Scientist: The target is a transposase IS200-like domain-containing protein from Candidatus Firestonebacteria.

Target sequence: MPRTARLVDVNMPYHICQRGNCKQTIFNDNNDREYYLELLKDMALRYEMSILAYCLMKNHVHLIVIPRNDRSLSMSFRGVNGTYGFYFNRKYGKSGHVWGDRYFSKSLDSKHLAIAVRYVERNPVRAGLVKKSDDWKWSSARGHLKQENNIIISDDFFKYTEISKRQWKEYLTRTEYNNELNIMRKK

Starting minibinder: QDEFKEVVKDFLDYNKDVTAKEFKKYVENQIYDFFNYDGRGFDFLTPEEIKKLIKELFELYKKFKKSQQ

Structure prediction before any mutation:
Amino acid sequence: MPRTARLVDVNMPYHICQRGNCKQTIFNDNNDREYYLELLKDMALRYEMSILAYCLMKNHVHLIVIPRNDRSLSMSFRGVNGTYGFYFNRKYGKSGHVWGDRYFSKSLDSKHLAIAVRYVERNPVRAGLVKKSDDWKWSSARGHLKQENNIIISDDFFKYTEISKRQWKEYLTRTEYNNELNIMRKK
Amino acid sequence: QDEFKEVVKDFLDYNKDVTAKEFKKYVENQIYDFFNYDGRGFDFLTPEEIKKLIKELFELYKKFKKSQQ
């Protein structure tokens, strides 16, 4: 019986959310986050997936990415999730499944891309973990605000939107409108 | 499938010291996650296809360990 892969709009941005199985914590310390990010960078490079934005939360990950071919999403995330799951289980003496449900959005147009990147980078503020997005070390916010040389971001989302780098700090501090939140929270 | 083998090769490069016992657990989890790809990227394997895939992945593992000398 033939197998079919999910159709992917190549060269279009996607919002990905990947959660721990049964809402489990997937990052216990900063070394776990560093290992995940390095692995993500390596697999994204290998399987031709550009990274526009990210945020690592305690029990889930948000990513904004561009697949450059029709297998980029599946291969990148199979590579990352499989190897990270093995690392996590070995380090913490576990043997179960680390990852739960994985969500791919529909492809994002120019308007929705800016909303999505802001949503991703404001997640720690909405969760009450920090007061400002750039106070969270484990997101792309500091890279986009030019506060660090970020080696994880591999393409410039500003090229695909009307929002400039100068405007981004203000956009990150503005509270989202309800319609913007509803767009991202539908899954 | 060949895509699975590609991912497994990357895993082995990341985990050169992996034991056969550990590799078995990794493969089982990879196959399970593959089946639980909940309608977003859809691949089904029959039990026979799973058995064949497992056999092929262990041949990859053996070749990898042999090449490490």

Colleague: All structures and outcomes here are computed, not measured, so real binding may differ.

Scientist: What does Asp10→Glu + Gly39→Glu + Phe44→Leu do to the binder?

Colleague: It is predicted to bind worse. In helix 1, the longer Glu10 keeps the salt bridge to target Arg46 but loses the hydrogen bond to target Tyr47. In the loop, Glu39 only grazes the target, and position 44 loses its backbone hydrogen bond to target Arg3. Either loss could matter.

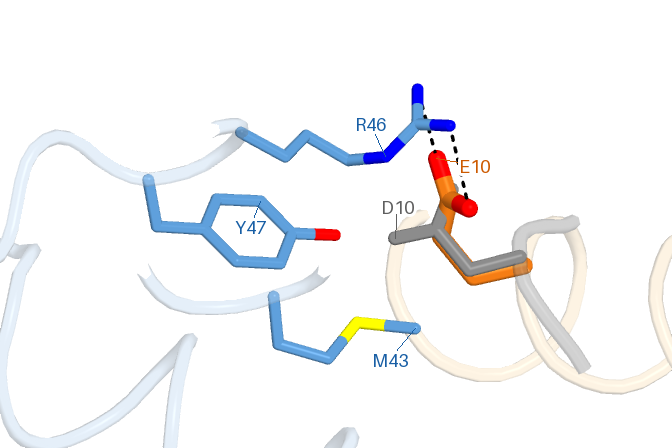
Asp10→Glu beside target Met43, Arg46 and Tyr47, with old side chain gray, new orange and target residues blue. The close-ups each come from a single predicted structure, whose polar contacts are dashed; some don't hold up in repeat predictions, and the text doesn't count them.

Scientist: Back on the starting design, how about Phe11→Leu + Tyr14→Lys + Gln30→Asp?

Colleague: The predicted effect is negative. Both helix 1 mutations remove aromatic rings: Leu11 loses target Thr83, and Lys14 forms a salt bridge with target Asp42 but gives up Met43 and Thr83. The binder shifts, and Asp30 hydrogen-bonds to target Asn89 and Gly96. The new polar contacts apparently do not replace the lost packing.

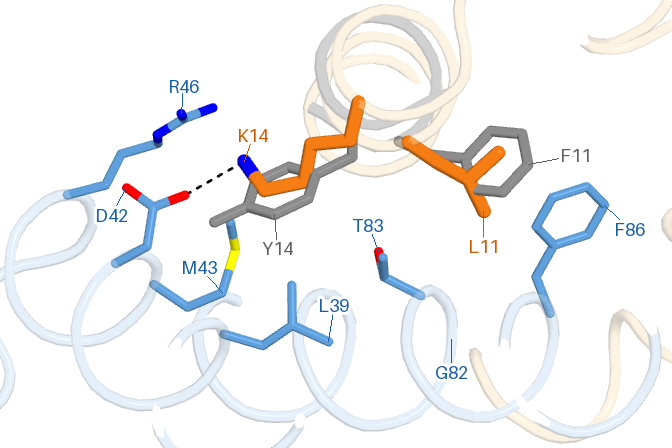
Tyr14→Lys and Phe11→Leu with target Leu39, Asp42, Met43, Thr83 and Phe86.

Scientist: And Gln1→Met + Glu3→Asp?

Colleague: This is predicted to strengthen binding and becomes the best design so far. Position 1 makes no lasting contact either way. The shorter Asp3 still lies against target Met75 but switches its salt bridge from target Arg78 to Arg71. That pairing may suit the start of helix 1, though neither mutation is tested alone.

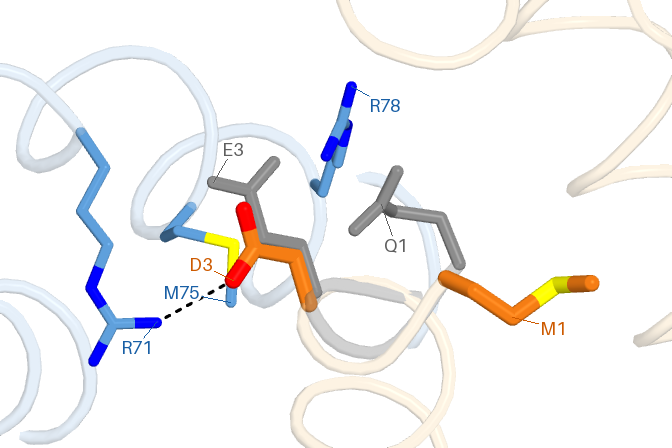
Glu3→Asp and Gln1→Met with target Arg71, Met75 and Arg78.

Scientist: Building on that, what about Glu6→Asp + Val7→Asp + Asp10→Met?

Colleague: It is predicted to bind far worse. Asp6 no longer reaches target Arg46 or Tyr47. Asp7 trades valine's packing against target Met75 and Arg78 for a salt bridge to that arginine. Uncharged Met10 loses the Arg46 salt bridge and the Tyr47 hydrogen bond. This face of helix 1 seems to need its acids and hydrophobic groups in particular places.

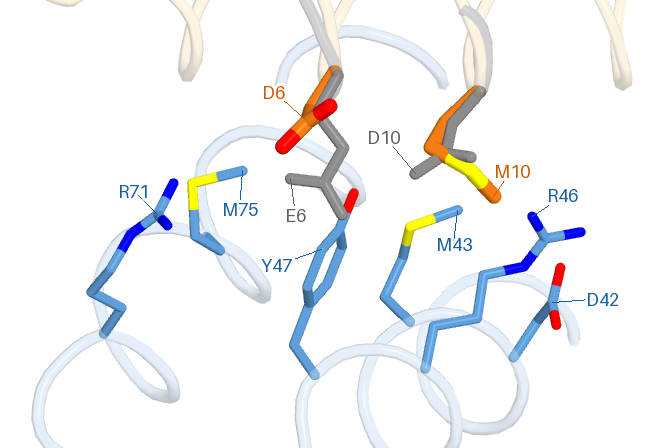
Asp10→Met and Glu6→Asp with target Met43, Arg46, Tyr47, Arg71 and Met75.

Scientist: What happens with Tyr14→Val + Asp38→Trp?

Colleague: The pair is predicted to be very damaging. Little Val14 loses tyrosine's contacts with target Leu39, Asp42 and Thr83, including the hydrogen bond. In helix 2, Trp38 gives up salt bridges to target Arg78 and Arg102 and lies against Ile16, Leu73, Phe77, Arg102 and Phe104 as the binder shifts. That hydrophobic contact does not appear to compensate.

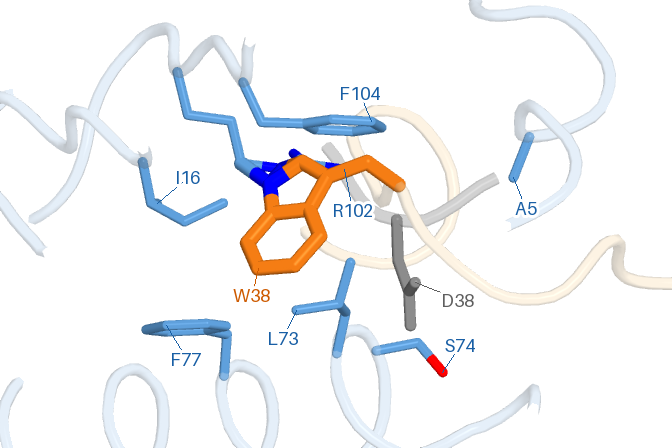
Asp38→Trp near target Ile16, Leu73, Phe77 and Phe104, with the old binder overlaid on the new pose.

Scientist: How does Asp38→Glu + Gly39→Ala fare?

Colleague: It is predicted to bind better, so both mutations join the best design so far. Glu38 loses the salt bridge to target Arg102 but keeps the one to Arg78 and now rests against that side chain. Binder Tyr37 also gains packing and a backbone hydrogen bond with target Trp99. Ala39 makes no lasting contact, though it might stiffen the loop.

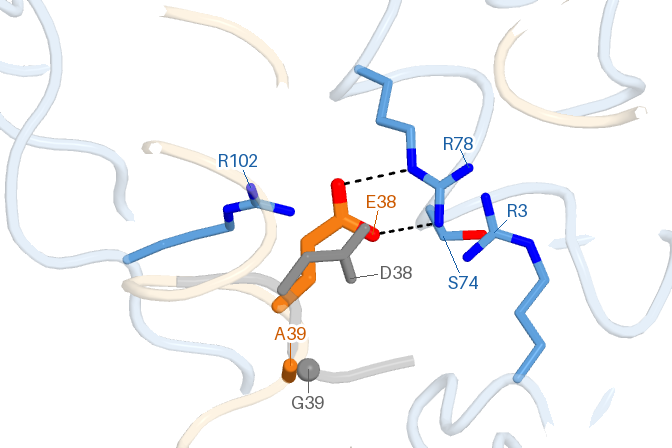
Asp38→Glu and Gly39→Ala with target Arg3, Arg78 and Arg102.

Scientist: What about Glu6→Trp + Phe42→His?

Colleague: That is predicted to weaken binding. Trp6 makes a backbone hydrogen bond with target Tyr47 but loses the salt bridges to Arg46 and Arg71 and the packing against Tyr47 and Met75. In the loop, His42 loses target Thr4. Removing an acid from between two arginines is a plausible cost.

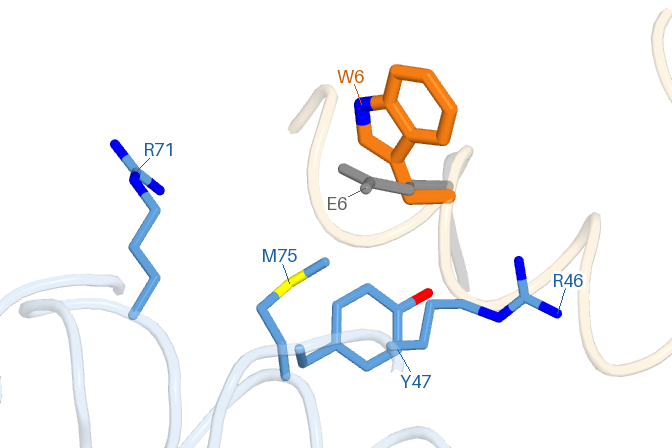
Glu6→Trp among target Arg46, Tyr47, Arg71 and Met75.

Scientist: And Glu6→Lys + Glu38→Asp + Arg40→Glu?

Colleague: The result is inferior by the score. Lys6 puts a positive charge beside target Arg71, where repulsion is likely. Asp38 pairs with target Arg102 instead of Arg78, and binder Tyr37 loses its hold on target Trp99. Position 40 only brushes the target in either form.

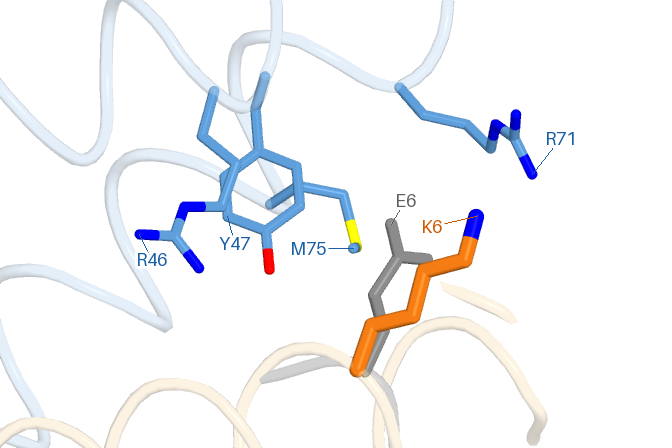
Glu6→Lys among target Arg46, Tyr47, Arg71 and Met75.

Scientist: The next trial is Leu12→Phe + Lys25→Ala + Tyr37→Leu.

Colleague: The predicted effect is positive, making this the best design so far. Neither Phe12 nor Ala25 holds the target. Leu37 exchanges tyrosine's contacts with target Trp99, Gly100 and Asp101 for packing against Arg102, while binder Asn29 gains a hydrogen bond to the backbone of target Gly96. With contacts both lost and gained, the cause is unclear.

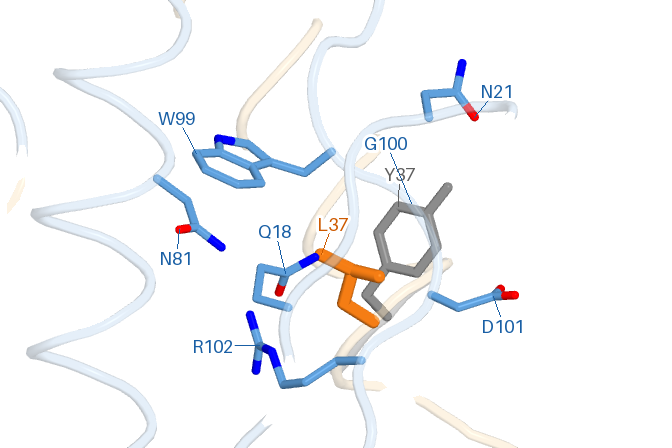
Tyr37→Leu beside target Trp99, Gly100, Asp101 and Arg102.

Scientist: What comes of Asp3→Val + Asn15→Val + Val18→Ser?

Colleague: It is predicted to bind much worse, and no reliable placement emerges, so the new contacts are unknown. Asp3 had paired with target Arg71, while loop residues Asn15 and Val18 lay against target Phe86. Disturbing both ends of helix 1 together may be too much.

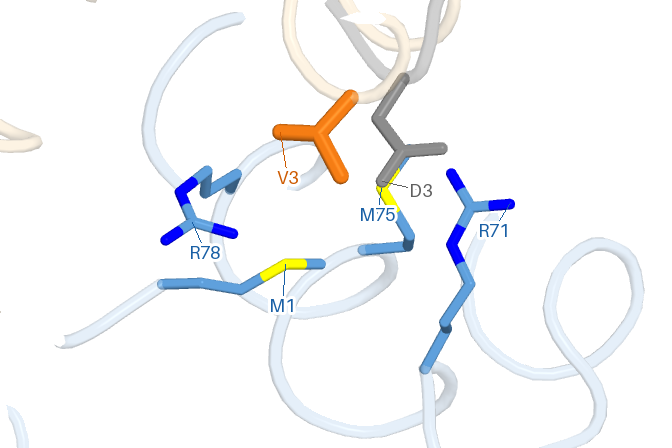
Asp3→Val with target Arg71, Met75 and Arg78.

Scientist: How about Asp2→Glu + Phe34→Tyr?

Colleague: These are predicted to be tolerated, with about the same result, and are not kept. Position 2 stays free of the target. Phe34 lay against target Pro2, whereas Tyr34 just grazes Arg78, suggesting that the Pro2 contact matters little.

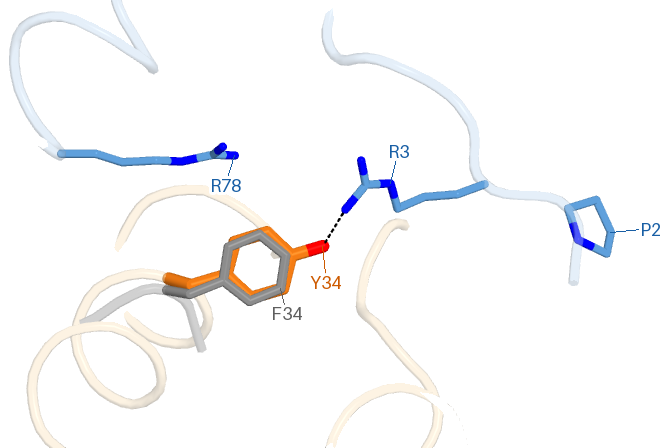
Phe34→Tyr near target Pro2, Arg3 and Arg78.

Scientist: And Asn36→His + Arg40→Asp?

Colleague: Predicted binding is essentially unchanged, so the best design so far stands. Neither position holds the target before or after, which probably explains why even a charge reversal has little effect.

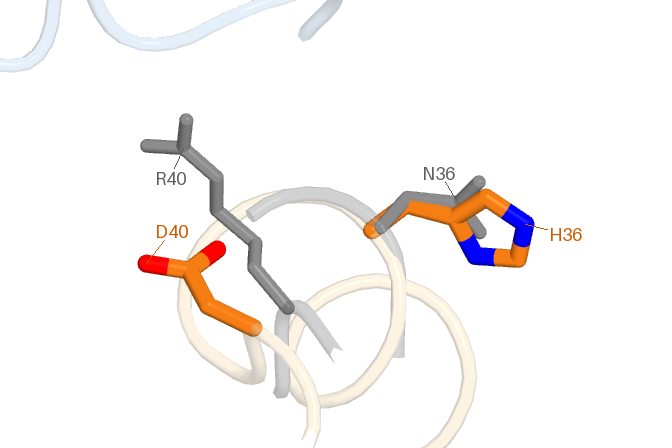
Arg40→Asp and Asn36→His, with no target residue close enough to draw.

Scientist: What does Tyr26→Gln + Asp33→Ala + Glu49→Ile give?

Colleague: The predicted effect is strongly negative. In helix 2, Tyr26 covered target Gly82 and Phe86; Gln26 loses Gly82 and hydrogen-bonds to Asn89. Ala33 meets target Asn81, and Ile49 in helix 3 makes no lasting contact. The binder shifts, and its Asn29 loses hydrogen bonds to target Gly96 and His97. A flat ring may fit best over the exposed glycine.

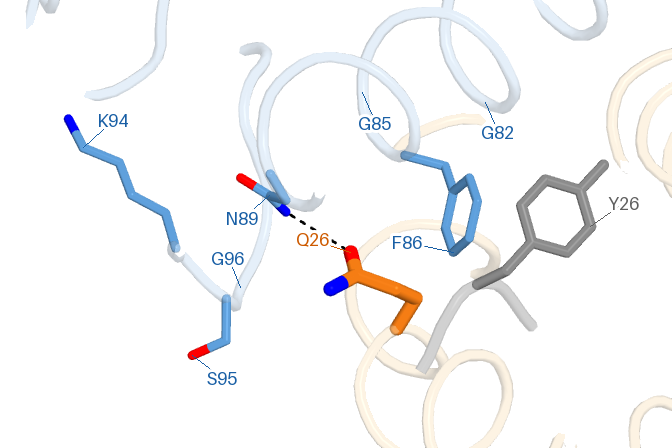
Tyr26→Gln with target Gly82, Phe86, Asn89 and Gly96.

Scientist: What about Asp17→Ser + Glu22→Phe + Asp33→Glu?

Colleague: This is predicted to weaken binding greatly. Binder Asp17 and Glu22 both formed salt bridges with target Arg90, and both bridges vanish. Phe22 rests against target Phe86 and Arg90, and Glu33 against target Trp99, but that packing seems a poor substitute for charge pairing.

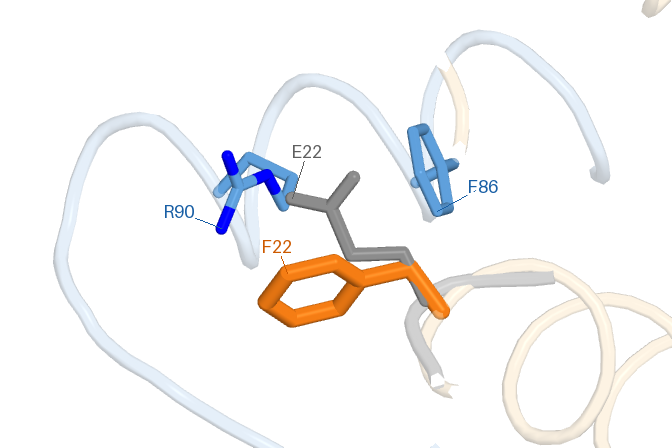
Glu22→Phe beside target Phe86 and Arg90.

Scientist: And Gln30→Leu + Asn36→His + Phe42→Ala?

Colleague: The set is predicted to be advantageous and becomes the best design so far. Leu30 replaces a hydrogen bond to the backbone of target Arg78 with packing against that residue. His36 and Ala42 only skim the target. Binder Asp13 gains a salt bridge to target Arg46, and Leu37 moves from target Arg102 to Trp99 and Tyr103. These changes may help, but no single mutation can take the credit.

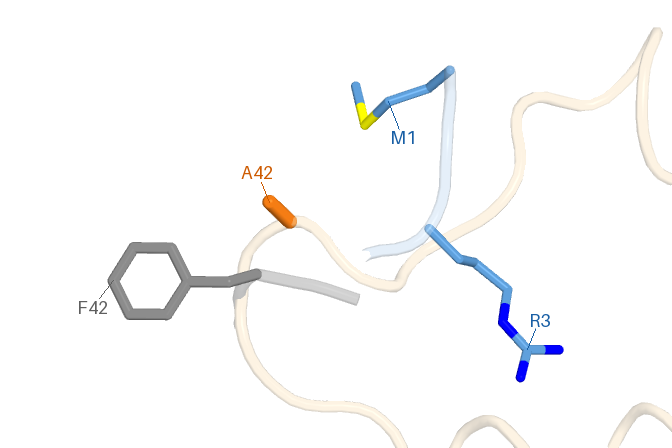
Phe42→Ala near target Met1 and Arg3.

Scientist: How does Asp13→Pro + His36→Phe + Phe44→Leu compare?

Colleague: It is predicted to bind worse. Pro13 loses the salt bridge to target Arg46 and may distort helix 1. Phe36 makes no lasting contact, while Leu44 meets target Arg3. Binder Asp17 also loses its salt bridge to target Arg90, and Leu30 slips off target Arg78.

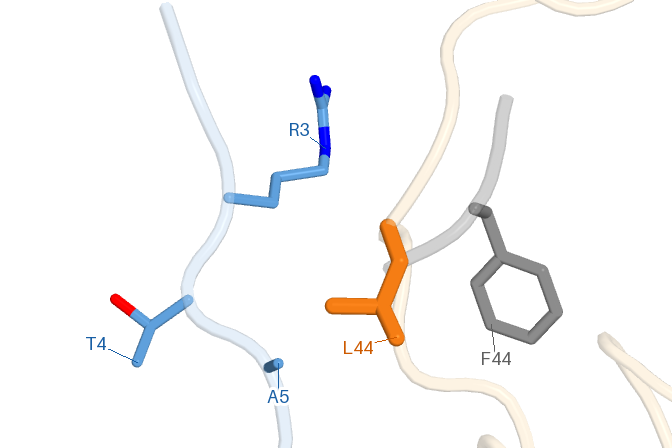
Phe44→Leu near target Arg3, Thr4 and Ala5.

Scientist: Which design is best overall?

Colleague: The one from the Gln30→Leu + Asn36→His + Phe42→Ala trial. It also carries Gln1→Met + Glu3→Asp, Asp38→Glu + Gly39→Ala, and Leu12→Phe + Lys25→Ala + Tyr37→Leu. It is predicted to bind far better than the start, with a confidently modelled interface.

Final sequence: MDDFKEVVKDFFDYNKDVTAKEFKAYVENLIYDFFHLEARGADFLTPEEIKKLIKELFELYKKFKKSQQ

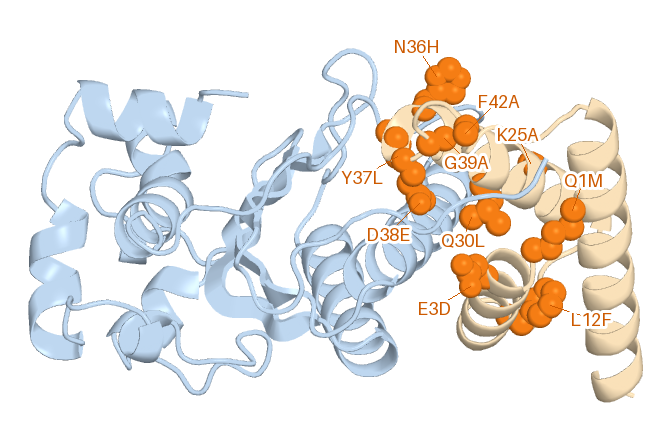
The final complex, target pale blue and binder pale orange, with side chains that differ from the start as orange spheres.

Scientist: So what does this target want from a binder?

Colleague: The predictions favor acids facing its arginines: binder Asp3 and Glu6 at target Arg71, Asp10 and Asp13 at Arg46, Asp17 and Glu22 at Arg90, and Glu38 at Arg78. Length seems to matter too, since Asp10 also hydrogen-bonds to target Tyr47 where glutamate does not.

Between those charges, they favor close packing: binder Val7 against target Met75, Phe11 and Val18 against Phe86, Tyr26 over Gly82, and Tyr14 against Leu39, Met43 and Thr83 while hydrogen-bonding to Asp42. Binder Leu30 fits against target Arg78, and Leu37 against Trp99 and Tyr103.

Because the mutations come in groups, these preferences are inferences. The predictions argue against removing the paired acids, putting a positive charge at binder position 6 or an acid at 7, and replacing the aromatic rings at 11, 14 and 26 with smaller or more polar side chains.